# Designing a minibinder for archaeal Rpo5

The target is the archaeal DNA-directed RNA polymerase subunit Rpo5: MKKGKVSIHEHGLVPRHEIMEGGEVKELLEKYKIKKEQLPKIKSSDPVIKEIKAVMGDVVKIKRRSRTAGKFISYRLVIE

The starting design is a helical minibinder of 83 residues: GPEEEEIELMLLQDMTMIMDFLAKKGMTKGAQDVFLILASEESPVEAVRKAVSTVRKLGEEEVMSDPKAAKAFKRMLRFLAQQ

The two are predicted to dock like this:
Amino acid sequence: MKKGKVSIHEHGLVPRHEIMEGGEVKELLEKYKIKKEQLPKIKSSDPVIKEIKAVMGDVVKIKRRSRTAGKFISYRLVIE
Amino acid sequence: GPEEEEIELMLLQDMTMIMDFLAKKGMTKGAQDVFLILASEESPVEAVRKAVSTVRKLGEEEVMSDPKAAKAFKRMLRFLAQQ
């Protein structure tokens, strides 16, 4: 009897991935005077991207925590 | 391991601090270059090396004049010296 897939986020070692809202994306791009297409990329086939149901064109925020550095946020543009 | 990941995250935050500082000072090209270095698929060591090179080329005097930015930059320099 199968209930569903084990979530990648169940393990505490995987950083949290969240889909950014359009206004948040605009603010990020304006802050650094960059284009969306200059963001680092992640494929839509990536297991984490599939899990959060992000699609091509979404910008994903990746949250990492460390004891020393606090938290760090990085960004990825979802591509095919 | 976990200790290396903690150092890695600290250096990524240092580079982000430098990026934000350069942007605030109106050094847009420098800020964009550091952002694009972070966007590369290169190792943290290579990213730090390129970010240091960028700062030295485009904004070292400004970075060193600010205590917080200087601290971040010096930490990056110490990391590279240990490689």

The site on Rpo5 includes a helix bearing Leu28, Lys31 and Tyr32, followed by a stretch that runs through Ile34 to Pro40 and Lys41. It also takes in strand residues Arg64 and Arg65, a loop from Ser66 to Gly70, and a strand from Lys71 to Arg76.

Every structure and binding outcome here comes from computation rather than experiment. Each step makes a mutation in the best binder so far, called the incumbent, and compares the variant with it.

## Step 1: Ala39 to Gln

Problem: What happens when Ala39, in the binder's second helix, becomes Gln?

Solution: The variant ranks far higher and becomes the incumbent. The starting design has no reliable placement on Rpo5, whereas Gln39 rests against target Pro40 and Ser74. It hydrogen-bonds to the backbone of target Tyr75, while its own backbone bonds to Arg76. Glutamine probably anchors the helix by reaching the strand with an amide group that alanine lacks.

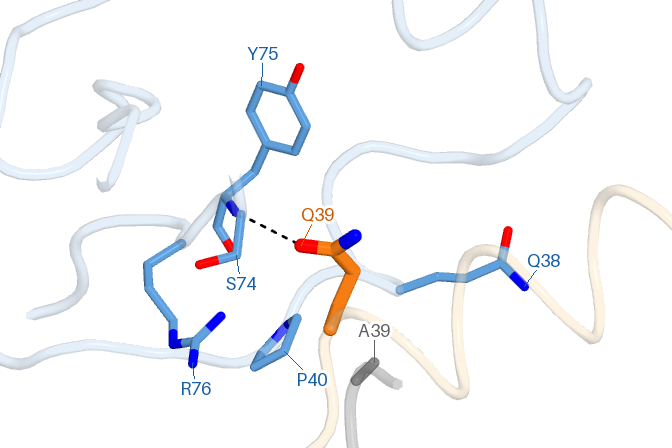
Ala39 to Gln, with the old side chain in gray, the new in orange, and target Gln38, Pro40, Ser74, Tyr75 and Arg76 in blue. Throughout, dashed lines are the polar contacts of just the one model drawn; the description keeps to bonds found in a majority of the models.

## Step 2: Gln13 to Tyr

Problem: How does Gln13 to Tyr, in the binder's first helix, fare?

Solution: It comes out far behind in the prediction, so Gln13 stays. Both residues lie against target Ala69 and Gly70, but only glutamine hydrogen-bonds to the backbone of Ala69 and Lys71. A new bond from binder Glu6 to the backbone of target Thr68 apparently cannot make up the loss.

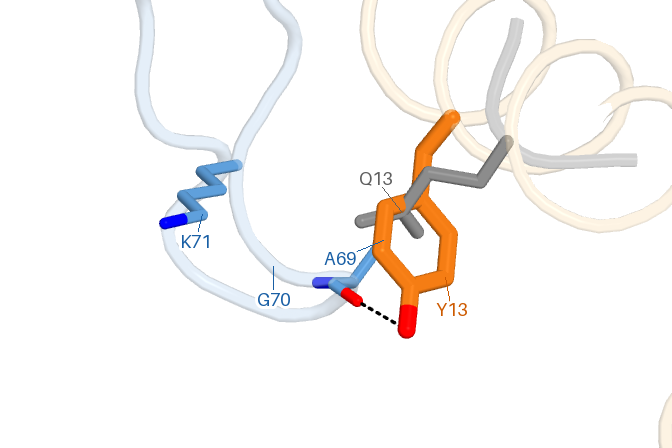
Gln13 to Tyr beside target Ala69, Gly70 and Lys71.

## Step 3: Phe35 to Met

Problem: What does Phe35 to Met do in the binder's second helix?

Solution: It is predicted to impair binding and is dropped. The phenylalanine ring meets target Leu28, Tyr32, Ile34, Leu39 and Tyr75, a largely hydrophobic patch. Methionine loses the leucines, the binder shifts, and binder Gln32 gives up its hydrogen bond to the backbone of target Tyr32. The flexible chain may hold the helix in place less well.

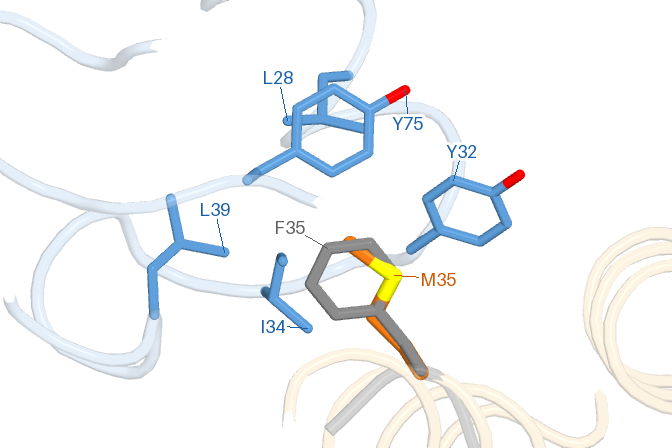
Phe35 to Met, with the old binder laid onto the new pose, near target Leu28, Tyr32, Ile34, Leu39 and Tyr75.

## Step 4: Gln39 to Ser

Problem: Where does the binder rank after Gln39 to Ser?

Solution: It ranks far lower, and the incumbent stands. Serine retains the contact with target Pro40 and the backbone bond to Arg76, but loses Ser74 and the hydrogen bond to the Tyr75 backbone. Although polar, it seems too short to do glutamine's job.

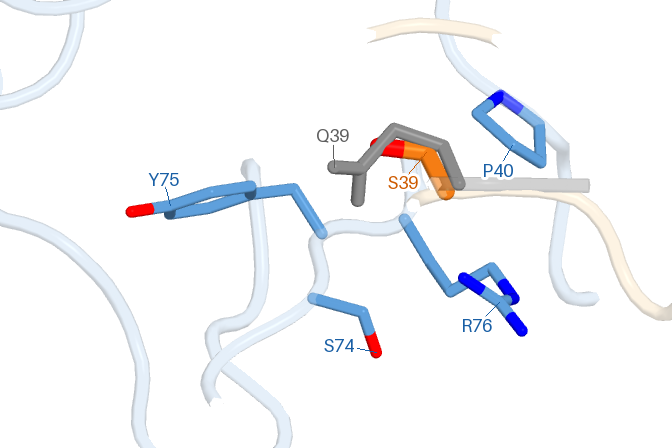
Gln39 to Ser with target Pro40, Ser74, Tyr75 and Arg76.

## Step 5: Gln39 to Trp

Problem: What about Gln39 to Trp at the same binder position?

Solution: This variant is predicted to bind far more weakly, so Gln39 remains. The binder can no longer be placed with confidence, leaving no new contacts to interpret. A bulky indole plausibly cannot fit where the slender amide meets the target strand.

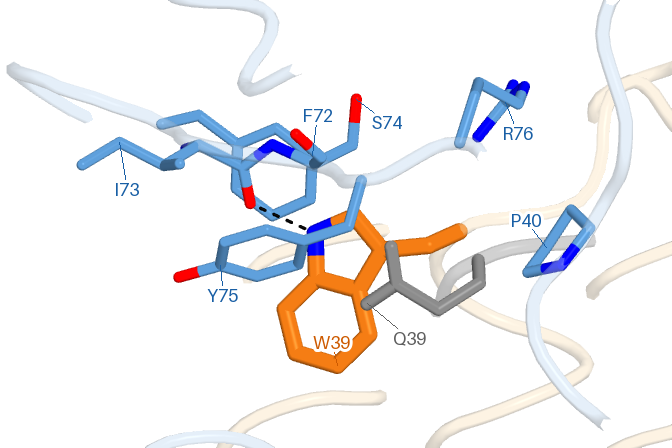
Gln39 to Trp with target Pro40 and Phe72 through Arg76.

## Step 6: Glu6 to Val

Problem: How does the binder respond to Glu6 to Val in its first helix?

Solution: The prediction is about level, and Glu6 is retained. Glutamate hydrogen-bonds to target Ser66 and Thr68, while valine leans on Ala69 instead. At this loop, polar and nonpolar contacts appear to be a roughly even trade.

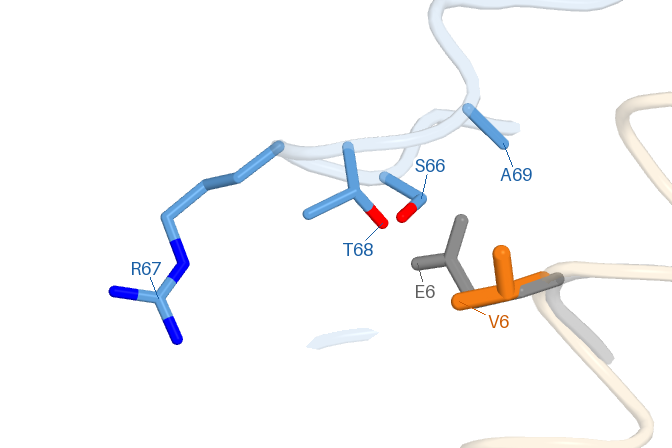
Glu6 to Val alongside target Ser66, Arg67, Thr68 and Ala69.

## Step 7: Leu9 to Tyr

Problem: What follows from Leu9 to Tyr, a turn further along that helix?

Solution: The variant ranks lower and is set aside. Leucine contacts target Arg65, Ser66, Ala69 and Phe72, whereas tyrosine lies against Ser66, Gly70 and Lys71. Binder Glu8 also loses its salt bridge to target Arg64, and binder Gln13 its bond to the Ala69 backbone. The larger ring seems to unsettle its neighbors.

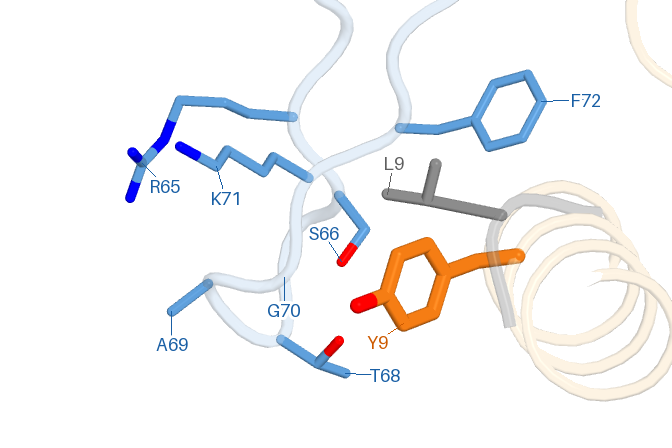
Leu9 to Tyr among target Arg65, Ser66 and Thr68 through Phe72.

## Step 8: Glu8 to Asp

Problem: What is the effect of Glu8 to Asp in the binder's first helix?

Solution: Binding is predicted to be weaker, so Glu8 stays. Glutamate forms a salt bridge with target Arg64, but aspartate makes no lasting contact with Rpo5. Since the charge is the same, the shorter reach is the likely cause.

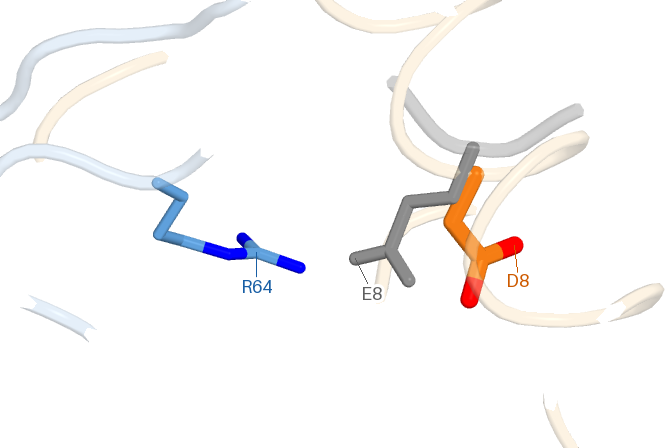
Glu8 to Asp with target Arg64.

## Step 9: Met19 to Ala

Problem: How does Met19 to Ala, later in the binder's first helix, compare?

Solution: It comes out far ahead in the prediction and joins Gln39 in the incumbent. Methionine presses against target Tyr32, which alanine only grazes. Binder Glu6 loses its hydrogen bond to target Ser66, binder Gln32 its bond to the Tyr32 backbone, and binder Phe35 its contact with target Leu39. These losses do not explain the gain, though methionine may have been crowding Tyr32.

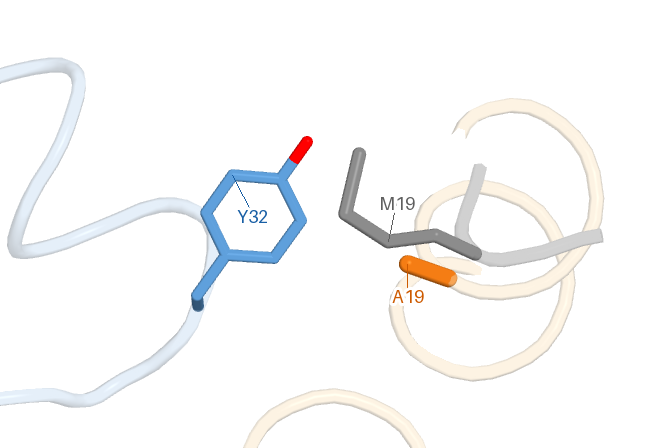
Met19 to Ala beside target Tyr32.

## Step 10: Glu61 to Lys

Problem: What does Glu61 to Lys do in the binder's fourth helix?

Solution: The rank hardly moves, and the incumbent stands. Neither residue keeps in contact with Rpo5, which probably explains why reversing the charge matters so little.

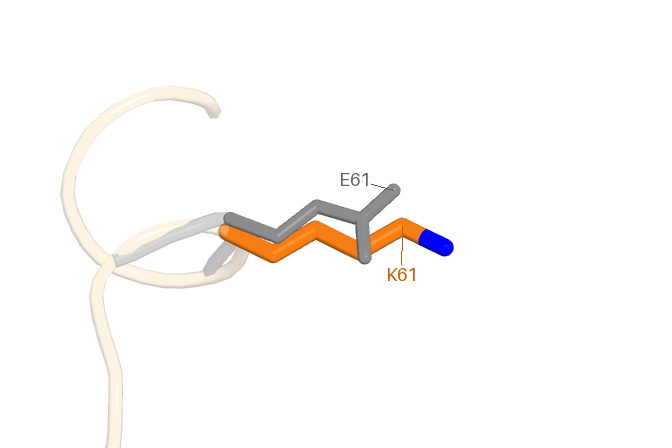
Glu61 to Lys, with no target residue close enough to draw.

## Step 11: Leu38 to Ala

Problem: What happens with Leu38 to Ala in the binder's second helix?

Solution: The variant is predicted to bind more tightly, and Ala38 is carried forward. Leucine sits against target Phe72, while alanine scarcely reaches it. Binder Asp20 now meets target Tyr32, binder Leu36 meets target Ile34, and Gln39 adds a hydrogen bond to the backbone of target Ile73, although binder Leu9 loses target Ala69. Removing bulk may let the helix settle closer to the strand.

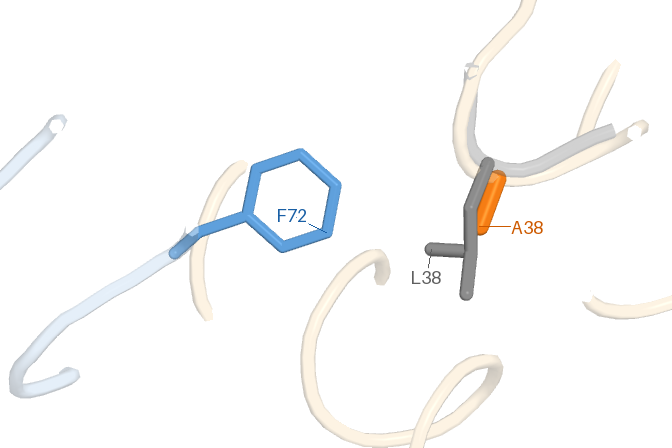
Leu38 to Ala next to target Phe72.

## Step 12: Leu12 to Arg

Problem: How does Leu12 to Arg fare in the binder's first helix?

Solution: It roughly ties with the incumbent, which keeps Leu12. Arginine preserves the contact with target Phe72, presumably through its long hydrocarbon stem, but brings a positive charge near target Arg64. Binder Glu41 gains contact with target Pro40, while Gln13 loses its bond to the target's Ala69 backbone. These effects may offset one another.

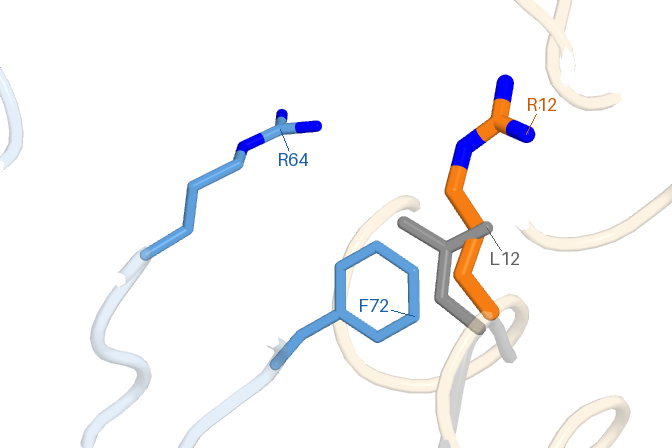
Leu12 to Arg with target Arg64 and Phe72.

## Step 13: Ser65 to Lys

Problem: Where does Ser65 to Lys, in the fourth helix, leave the binder?

Solution: It ranks about the same, and the mutation is not kept. Neither side chain engages the target steadily. Binder Phe35 loses touch with target Leu28 at no evident cost.

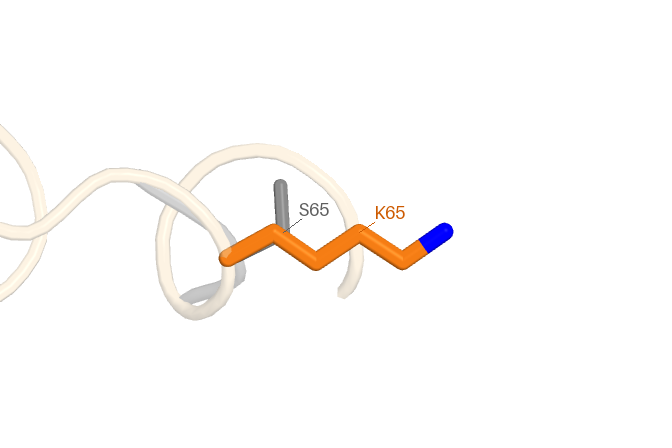
Ser65 to Lys, with no target residue near enough to show.

## Step 14: Glu3 to Ser

Problem: What comes of Glu3 to Ser, near the start of the binder's first helix?

Solution: Predicted binding is essentially unchanged, so Glu3 remains. The position has no persistent target contact either way. Binder Leu9 picks up target Arg65 and Ala69, and binder Met10 also meets Ala69, yet the added contacts bring no clear advantage.

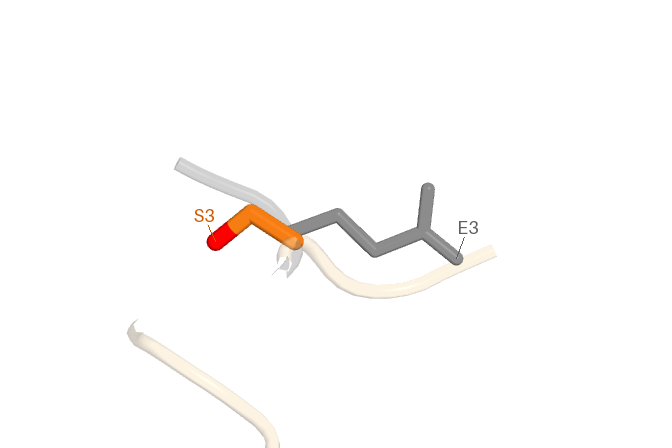
Glu3 to Ser, with no target residue within drawing range.

## Step 15: Glu46 to Asp

Problem: How does Glu46 to Asp, in the binder's third helix, compare?

Solution: The designs come out about even, and the incumbent stays. Neither acid holds on to Rpo5. The backbone bond from binder Gln39 to target Arg76 drops out, suggesting that this particular bond is dispensable.

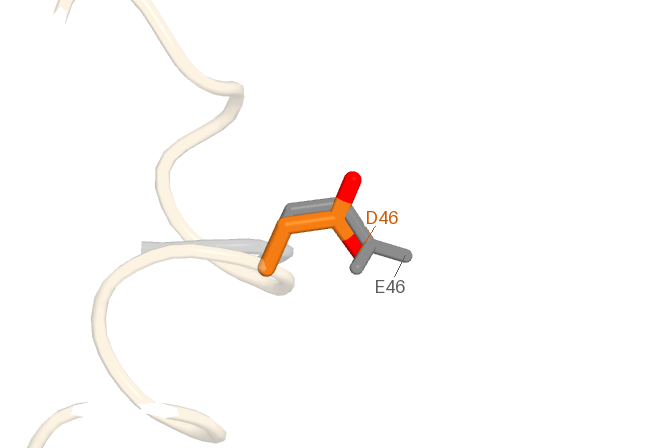
Glu46 to Asp, with no target residue close enough to appear.

## Step 16: Ala47 to Arg

Problem: What does Ala47 to Arg do at the next binder position?

Solution: It makes little difference to the ranking and is not adopted. Like alanine, arginine finds no steady partner on the target, despite its length and charge.

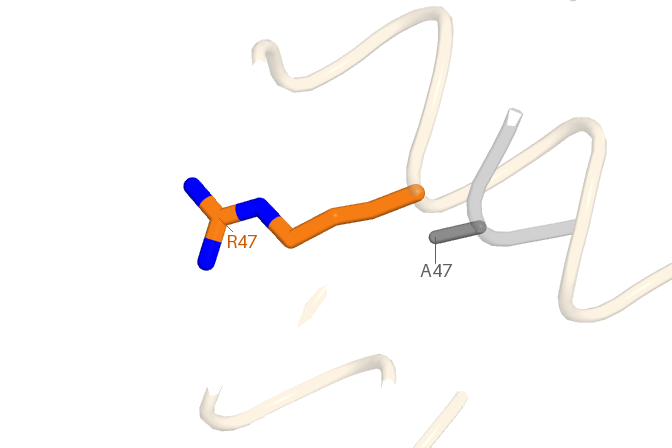
Ala47 to Arg, with no target residue near enough to draw.

## Step 17: Phe35 to Ile

Problem: What is the effect of Phe35 to Ile in the binder's second helix?

Solution: The variant is about level in the prediction, and Phe35 stays. Phenylalanine contacts target Leu28, Tyr32, Ile34 and Tyr75, of which isoleucine keeps only Tyr32. Binder Ala19 gains contact with Tyr32, and Gln39 loses its backbone bond to target Arg76. Lost packing alone therefore cannot explain why methionine falls behind in step 3. Isoleucine's stiffer, branched shape may help, but the two mutations are made in different incumbents.

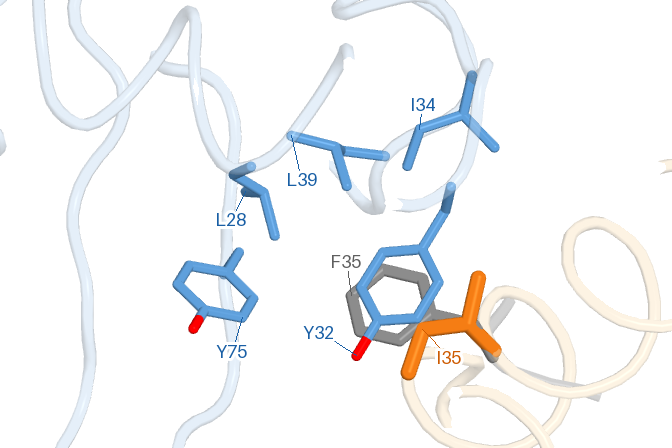
Phe35 to Ile near target Leu28, Tyr32, Ile34, Leu39 and Tyr75.

## The resulting design

The best design carries Met19 to Ala, Leu38 to Ala and Ala39 to Gln. It ranks far higher than the start, and its interface is predicted with confidence.

Its sequence is: GPEEEEIELMLLQDMTMIADFLAKKGMTKGAQDVFLIAQSEESPVEAVRKAVSTVRKLGEEEVMSDPKAAKAFKRMLRFLAQQ

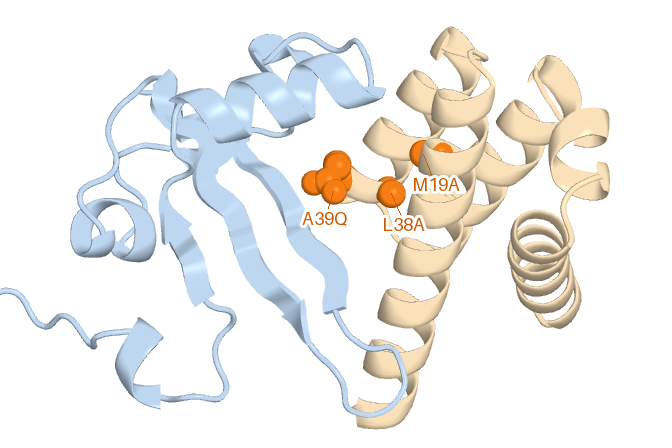
The whole final complex, with Rpo5 in pale blue, the binder in pale orange and the side chains that differ from the start as orange spheres.

## What does Rpo5 want from a binder?

Above all, the predictions favor glutamines that hydrogen-bond to the target's backbone: binder Gln39 at target Ile73 and Tyr75, and binder Gln13 at target Ala69 and Lys71. They also favor alanine over larger hydrophobic residues at binder positions 19 and 38, opposite target Tyr32 and Phe72.

Around these anchors, the preferred binder has glutamate at position 8, long enough to reach target Arg64, leucine at 9, and phenylalanine or isoleucine at 35, facing the hydrophobic patch. The final model also has salt bridges from binder Asp20 to target Lys31 and from binder Glu41 to target Arg76, though no step tests them. Binder positions 6 and 12 tolerate the substitutions tried, as do 3, 46, 47, 61 and 65, which lack steady target contact.

The predictions argue against aromatic replacements at binder positions 9, 13 and 39, shortened side chains at 8 and 39, and methionine at 19 or 35.